# Antibody Fv designs against a Planococcaceae N-acetyltransferase

The target was an N-acetyltransferase from Planococcaceae.

Target sequence: MDLIHKPVITGQNLTLRPFKEDDLQAIKISLQDQEVIRLTGSSGEFDEEKVNQWYLTRNSQADRIDLAIVDHETQSVVGEVVVNELDFSSNSMNFRILIGQKGRNKGLGTEALSLITKYLFEEIKLDKITLSVFLFNPRALHLYKKAGFTEEYIERTELNHGEFADEVFMSLSIEQWKQSH

Starting Fv, numbered sequentially along each chain: VH: DVQLQESGPSLVKPSQTLSLTCSVTGDSFKYRSWSWIRKFPGNRLEYMGYVSYTGNAYYNPSLKSRISITRDTSKNQYYLDLNSVTTEDTATYYCANYLLDYWGQGTLVTVSA VL: DIVLTQSPATLSVTPGNSVSLSCRASQSIESDLHWYQQKSHESPRLLIKYARRSASGIPSRFRGRGRGTRFRLSINSVETEDFGMYFCQQRLFVPRTFGGGTKLEIK

Co-folded model of the target and the binder:
């Protein structure tokens, strides 16, 4: 299991690669969109040094993999893949995929999911991959079900603004994955 | 089942180098990453750093100028060297795996003249 | 550095009663919060990983919860073997940091 050597995974329409300093502007734009929605009227700015340190220190972590999603058409970062929560006892990791507005409706989420699951099962040799998704996100839930993920349980989770939402926890075993590949 | 055992001196004089060895059994030593942690009098824990399965080491910035963590895969051992110690380095030193699931028994190292 | 503030510093409890220990992070650490128990003259023992997942062999009376900056460890029906120190720990930010600990003692 090699988690320190961060991969470059080239697909047909996107590349998954480690974050680099030049990505900061694309990341800042994405965070500002979400920040404006949440903070309404805030004139505060991101501490660019802390944000840059955060993303670049991801490349040195031995228990996670964080990759930018680079769209081949625009040559720009349109999202990220995070693989975390390493668990030796179940030989499993959790992941999430985020696609920003510029990358949506191009099939990039489906391709990123296919690329990362193949890498985790074949190269990292995990026995199981987990994720969670909110019930209010039916597109992502449909994507994961279509990819073979099965629901494990649902929990009510507090969001950042004190609201609650149902969070669906899902998994995909290597045996289930091999049946479709 | 993973077992870790610290060894080394229990007394070190100020300005000297504190050197400890961790012996690991029951796991694939070469393909894992290994940590050092210390606990000061008064129950404060400090993560010191680790050596990765690639042989590269990563340190707590507060110790960066004084610390070295190395390994020997032929002996299933990894090492802590802490330079220029003072009485403030008196602590119980633990080796552990990267995720801190498995810990050694700990070894008390006292720094005094 | 991420500061983890544990409260209370000392918690006195009669065996059989339930307790809740608090750990607060100085900024969001997502779910990257781990709980350890340390009894006198022993090394730390992992209880809960990633905020809510029980470590192997841990009794079900130990339960973790939380996300972001606020985390709790619950011990239902405390047993005499549960007395000792409890530490929270984060691994998301460099350097990894521990909380100052909560001492659980017999009332």
């Amino acid at each position: 299991m090699d988690l320190i050597h961060k991969p470059v995974i080239t697909g047909q329409n996107l590349t998954l690669r480690p974050f680099k300093e030049d990505d900061l502007q694309a990341i800042k734009i994405s965070l500002q969109d979400q920040e404006v929605i949440r903070l309404t009227g805030s004139s505060g700015e991101f501490d660019e040094e802390k944000v840059n340190q955060w993303y670049l220190t991801r490349n040195s972590q031995a228990d996670r993999i964080d990759l930018a999603i680079v769209d081949h058409e625009t040559q720009s970062v349109v999202g990220e893949v995070v693989v975390n929560e390493l668990d030796f006892s179940s030989n499993s990791m959790n992941f999430r995929i985020l696609i920003g507005q510029k990358g949506r409706n191009k099939g990039l989420g489906t391709e990123a999911l296919s690329l990362i699951t193949k890498y985790l099962f074949e190269e990292i040799k995990l026995d199981k991959i987990t994720l969670s998704v909110f019930l209010f996100n039916p597109r992502a839930l449909h994507l994961y079900k279509k990819a073979g993920f099965t629901e494990e349980y649902i929990e009510r989770t507090e969001l950042n603004h004190g609201e609650f939402a149902d969070e669906v926890f899902m998994s995909l075993s290597i045996e289930q994955w091999k049946q479709s590949h | 089942d993973v077992q870790l055992q610290e060894s080394g001196p229990s007394l070190v004089k100020p300005s000297q180098t504190l050197s400890l060895t961790c012996s690991v059994t029951g796991d694939s030593f070469k393909y894992r990453s290994w940590s050092w942690i210390r606990k000061f009098p008064g129950n404060r824990l400090e993560y010191m750093g680790y050596v990765s399965y690639t042989g590269n080491a990563y340190y707590n910035p507060s110790l960066k100028s004084r610390i070295s963590i190395t390994r020997d895969t032929s002996k299933n051992q990894y090492y802590l060297d802490l330079n220029s110690v003072t009485t403030e380095d008196t602590a119980t030193y633990y080796c552990a795996n990267y995720l801190l699931d498995y810990w050694g028994q700990g070894t008390l190292v006292t720094v005094s003249a | 550095d991420i500061v983890l503030t544990q409260s209370p510093a000392t918690l006195s409890v009669t065996p059989g009663n339930s307790v809740s220990l608090s750990c607060r992070a100085s900024q969001s650490i997502e779910s990257d919060l781990h709980w350890y128990q340390q009894k006198s003259h022993e090394s730390p023992r992992l209880l809960i990983k990633y905020a809510r997942r029980s470590a192997s062999g841990i009794p079900s009376r130990f339960r973790g919860r939380g996300r972001g900056t606020r985390f709790r460890l619950s011990i239902n029906s405390v047993e005499t073997e549960d007395f000792g120190m409890y530490f929270c720990q984060q691994r998301l930010f460099v350097p990894r940091t521990f909380g100052g600990g909560t001492k659980l003692e017999i009332k």

All structures and binding outcomes here were computed, and none was measured.

## CDR-H2 and the target's N-terminus

Trial 1 combined VH Y53->R in CDR-H2 with VL R52->H in CDR-L2, and the variant ranked lower than the starting design. VH Y53 had packed against target D2 and I4, hydrogen bonding to D2 and to the backbone of L3 and I4. VL R52 had rested on target F169. The variant could not be placed reliably on the target, so its contacts were unknown and neither mutation could be singled out. The starting design remained the template.

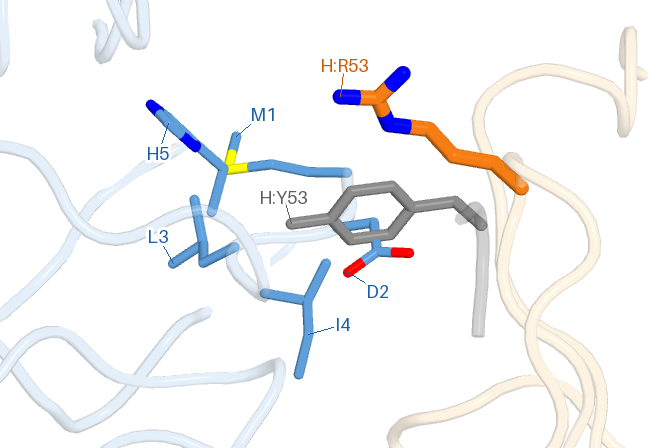
VH Y53->R beside target residues M1 to H5, with the old side chain in gray, the new one in orange and the target in blue. Only one of the repeated predictions is pictured each time, with dashes for its possible hydrogen bonds; the text follows the consensus of the predictions, so the two can differ.

Trial 2 made VH Y53->S alone and was predicted to bind far better. The serine gave up the ring's packing but hydrogen bonded to target D2 through both its side chain and its backbone. Nearby, VH Y31 gained a backbone-to-backbone hydrogen bond with target D2, and VH S52 packed against target I4. A small polar residue probably let the VH loops settle closer to the target's N-terminus. This variant became the template.

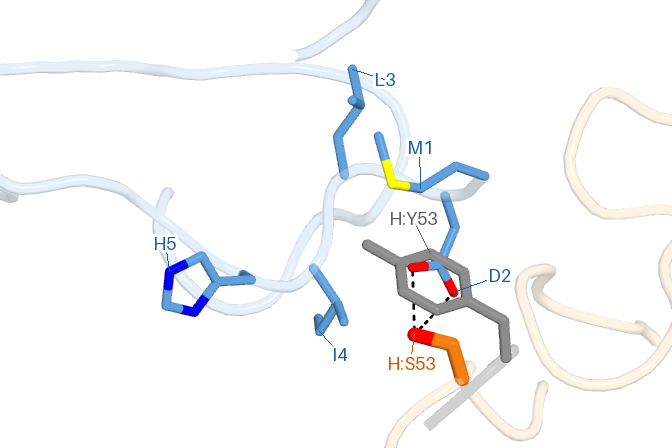
VH Y53->S with target D2, L3 and I4.

## Around the target's E85 to S89 loop

With VH L99->F in CDR-H3, trial 3, computed binding went down. Phenylalanine touched the same target residues as leucine: D63, L86 and F88. However, three hydrogen bonds disappeared elsewhere, from VH Y31 to target D2, from VL K49 to target S89 and from VL Y50 to the backbone of target L86. The larger ring may have nudged the partners apart. The leucine was kept.

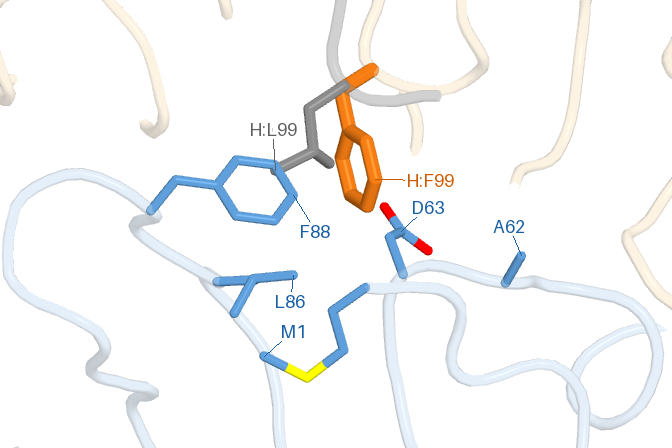
VH L99->F with target D63, L86 and F88.

Trial 4 paired VH R32->W in CDR-H1 with VL Y50->D in CDR-L2, and ranked far lower. VH R32 had only grazed target M1, D2 and F88, whereas VL Y50 had packed against target E85 and L86 and hydrogen bonded to the L86 backbone. No dependable binding geometry emerged for the variant. An aspartate near target E85 and D87 could have been repelled, but the bulky tryptophan could also have been responsible. Both mutations were dropped.

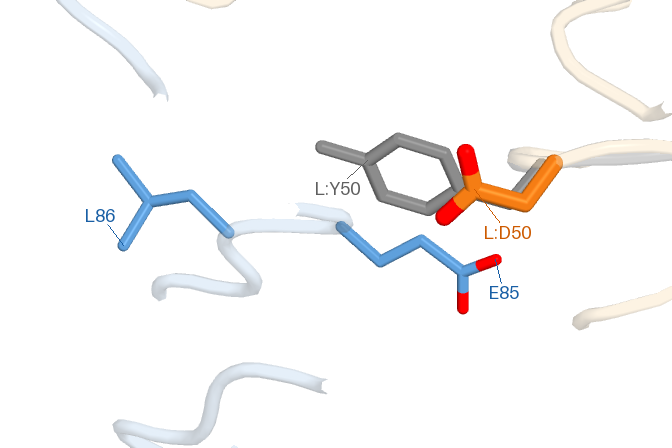
VL Y50->D with target E85 and L86, the variant laid onto the earlier design's pose.

Trial 5 introduced VH Y31->K in CDR-H1 and VL S31->R in CDR-L1, and was predicted to bind better. VH K31 preserved the backbone hydrogen bond to target D2, which needs no particular side chain. VL S31 had scarcely reached target E85, but the longer arginine formed a salt bridge with target E167 and lay against F169.

Elsewhere, VL R52 gained a hydrogen bond to target Y153 and VL V94 met target Q61, while VL R53 stopped packing on target E85. Arginine seemed well suited to the acidic and aromatic strand surface, although neither mutation was tested alone. Both entered the template.

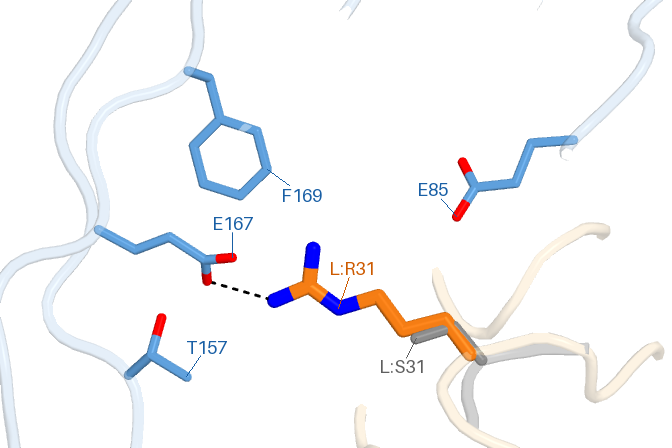
VL S31->R with target E85, E167 and F169.

## The second CDR of each chain

Trial 6, VH Y50->W in CDR-H2, left computed binding about level. The tyrosine's hydrogen bond to the backbone of target S60 gave way to tryptophan packing against target S60 and A62, and VL V94 lost touch with target Q61. The broader ring may have roughly repaid the lost contacts. The template kept its tyrosine.

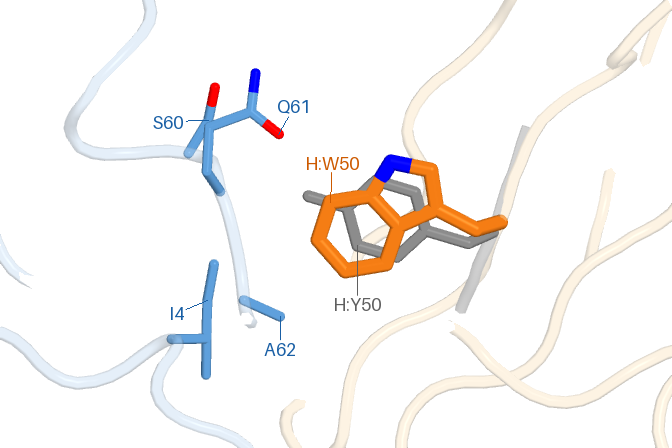
VH Y50->W with target S60 and A62.

In trial 7, VL R52->L in CDR-L2 and VL V94->Q in CDR-L3 together ranked lower. VL R52 had made a salt bridge with target E155, a hydrogen bond to Y153 and packing contacts with Y153 and F169. Leucine retained only the F169 contact. VL Q94 merely brushed target Q61, where valine had packed.

VH Y58 also came away from target I4 and S60, and VL L92 lost its backbone hydrogen bond to target Q61. In return, VH Y98 hydrogen bonded to target D63 and VL K49 packed against target D87. Losing the arginine's polar contacts was a plausible cause, but the two mutations were not separated. Neither was retained.

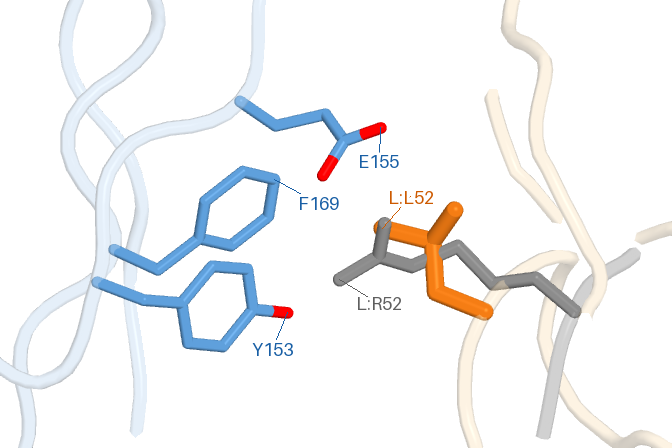
VL R52->L with target Y153, E155 and F169.

VL Y50->R, in trial 8, was predicted to bind worse. The arginine formed salt bridges with target E85 and D87 and kept both the E85 packing and the hydrogen bond to the L86 backbone, but it no longer packed on L86. The hydrogen bonds from VL K49 to target S89 and from VL R52 to target Y153 vanished, as did the contact between VL V94 and target Q61. VL K49 and R53 already supplied positive charge to this loop, so the ring was probably worth more than another cation. The tyrosine stayed.

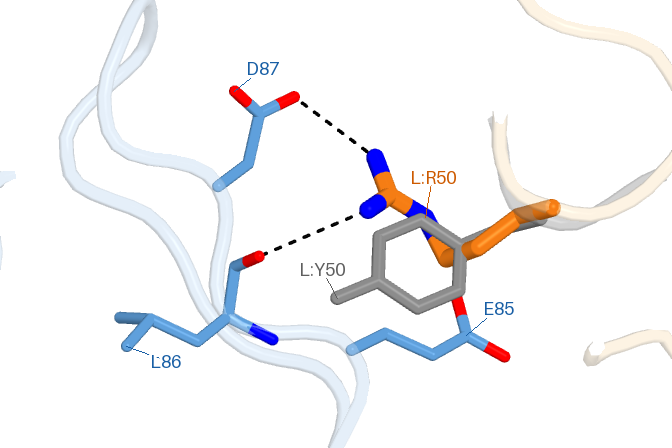
VL Y50->R with target E85, L86 and D87.

## CDR-H3, CDR-L3 and CDR-H1

Trial 9 tested VH D101->E in CDR-H3 and ranked about the same. Either acid made only glancing contact with target F88, which fitted a peripheral role. A new salt bridge between VL R91 and target D63 brought no clear benefit, and the template was unchanged.

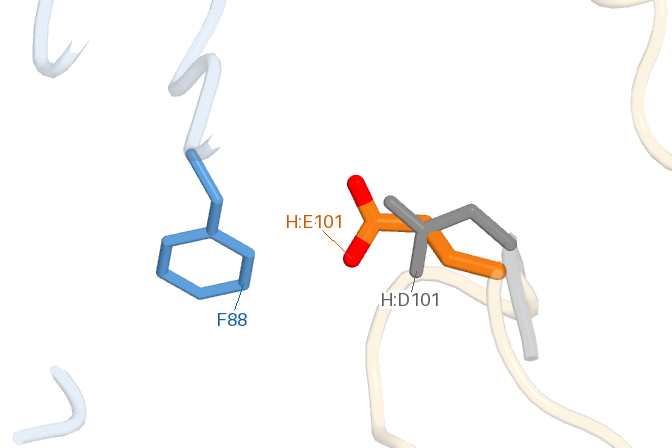
VH D101->E with target F88.

For VL L92->I in CDR-L3, trial 10, computed binding held about steady. Both residues hydrogen bonded through their backbone to target R58 and Q61, and isoleucine added packing against target W54. Swapping one aliphatic side chain for another apparently mattered little while the backbone contacts stayed the same. The mutation was not carried forward.

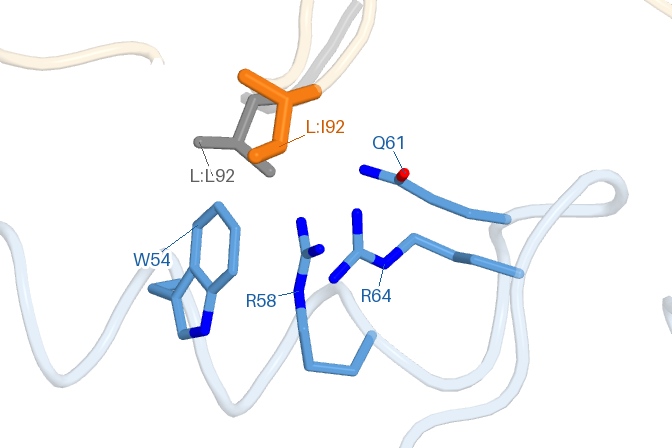
VL L92->I with target W54, R58 and Q61.

Trial 11 made VH S33->Q in CDR-H1, and computed binding went down. Like serine, glutamine packed against target D2 and hydrogen bonded to it. VH S53 gained packing on target D2, and VL R53 gained a hydrogen bond to target T130. However, VH K31 lost its backbone bond to target D2, VH S52 left target I4 and VH Y58 left target S60. The longer side chain may have disturbed the close fit around the N-terminus, and serine was retained.

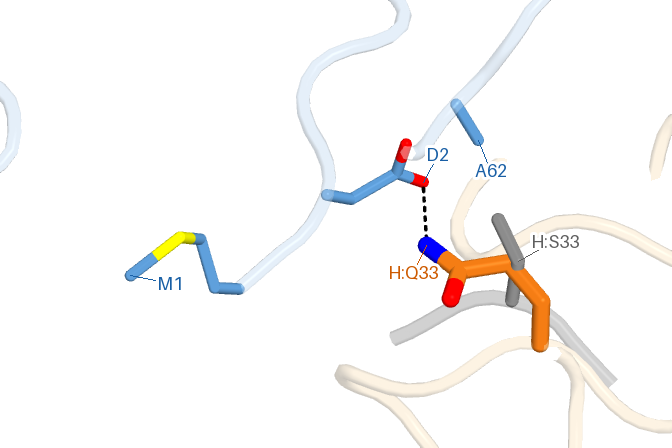
VH S33->Q with target M1, D2 and A62.

In trial 12, VL L92->D was predicted to bind better. The backbone at this position now hydrogen bonded to target W54 and R58 rather than R58 and Q61, and the carboxylate added a hydrogen bond to W54. VH Y98 gained a hydrogen bond to target Q61, VL R91 formed a salt bridge with target D63, and VL F93 packed against target K50. The VL R67 salt bridge to target E167 and the VL V94 contact with target Q61 were lost. The pattern suggested that CDR-L3 had reseated along the target helix carrying W54. This variant became the template.

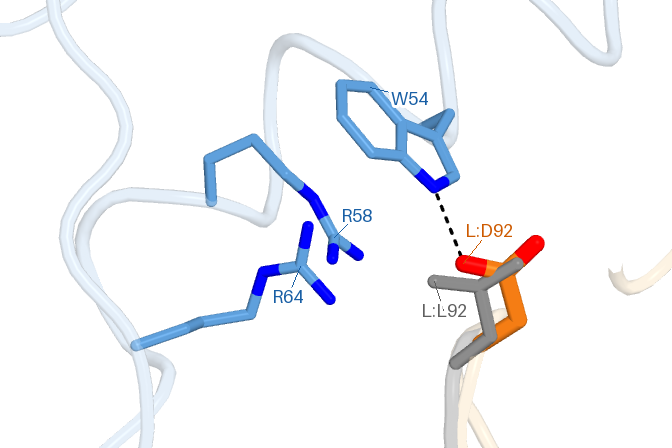
VL L92->D with target W54, R58 and R64.

Trial 13 changed the same position again, VL D92->Y, and ranked about level with the template. Tyrosine kept the backbone hydrogen bonds to target W54 and R58 and replaced the side-chain hydrogen bond with packing on W54. VL R53 also regained its packing against target E85. Negative charge therefore seemed unnecessary here. Aspartate and tyrosine shared a backbone bond to target W54 that leucine and isoleucine lacked, which may have mattered more. The aspartate remained.

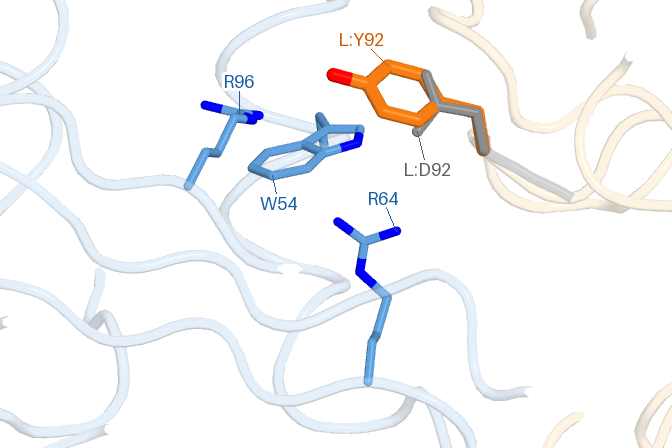
VL D92->Y with target W54, R64 and R96.

VH Y98->R in CDR-H3, trial 14, was predicted to bind far worse. Tyrosine had packed against target A62 and D63 and hydrogen bonded to Q61 and the A62 backbone. Arginine kept the Q61 bond and formed a salt bridge with D63, but lost the rest. VL R96 replaced VL R91 as a salt-bridge partner of target D63, and VH S53 gained packing on target D2 while VH K31 lost its backbone bond there. Charge pairing apparently could not replace the fit of the ring and its hydroxyl, so the tyrosine was kept.

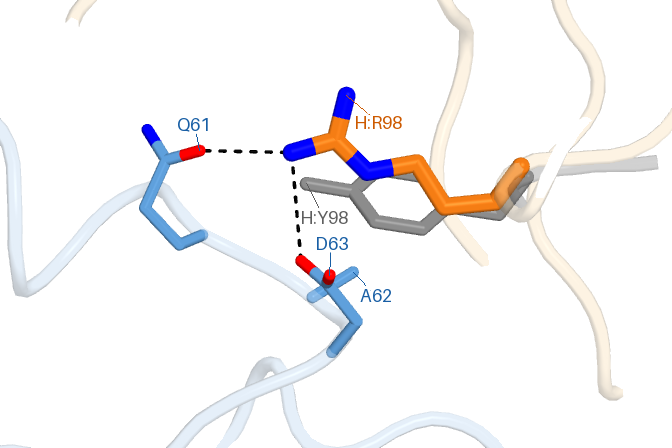
VH Y98->R with target Q61, A62 and D63.

Trial 15, VH R32->Q, made no appreciable difference to computed binding. Glutamine packed against target M1, whereas arginine had only skimmed target M1, D2 and F88. The positive charge seemed to contribute little, and the template was left as it was.

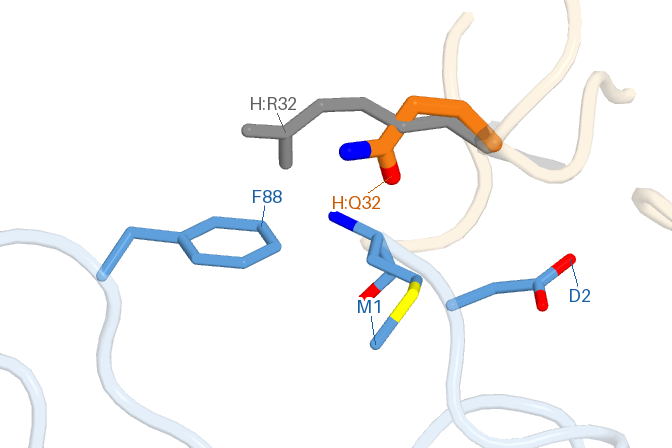
VH R32->Q with target M1, D2 and F88.

## The whole interface

The best design came from trial 12 and carried VH Y31->K, VH Y53->S, VL S31->R and VL L92->D. It ranked far higher than the starting design, and its interface was modelled with confidence.

Final Fv: VH: DVQLQESGPSLVKPSQTLSLTCSVTGDSFKKRSWSWIRKFPGNRLEYMGYVSSTGNAYYNPSLKSRISITRDTSKNQYYLDLNSVTTEDTATYYCANYLLDYWGQGTLVTVSA VL: DIVLTQSPATLSVTPGNSVSLSCRASQSIERDLHWYQQKSHESPRLLIKYARRSASGIPSRFRGRGRGTRFRLSINSVETEDFGMYFCQQRDFVPRTFGGGTKLEIK

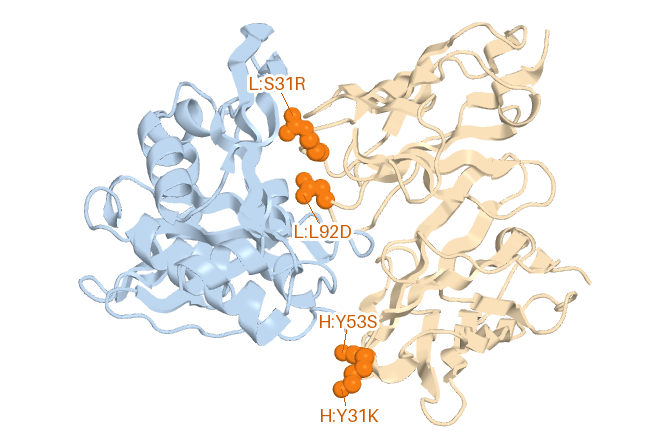
The whole final complex, with the target in pale blue, the Fv in pale orange and the side chains that differ from the start as orange spheres.

## What this target wants from a binder

At the target's N-terminus, the predictions favored small polar residues. Serines at VH 33 and 53 hydrogen bonded to target D2, as did the backbone of VH 31, while VH S52 and Y58 covered target I4. Against the target's two loops spanning Q61 to D63 and E85 to F88, they favored tyrosine at VH 98 and VL 50 and leucine at VH 99.

The target's acidic residues were met by basic side chains in the best model: VL K49 and R53 at target D87, VL R53 also at E85, VL R91 at D63, VL R52 at E155 and VL R31 at E167. Support for the last two came only from paired mutations. Along the target's W54 helix, the predictions favored aspartate or tyrosine at VL 92, with its backbone bonded to target W54 and R58 and with VL F93 packed alongside. VH 32, 50 and 101 tolerated glutamine, tryptophan and glutamate, respectively, without gain.

The predictions argued against larger side chains at VH 33, 53 and 99, and against trading the tyrosine at VH 98 or VL 50 for arginine, even when the trade made new salt bridges.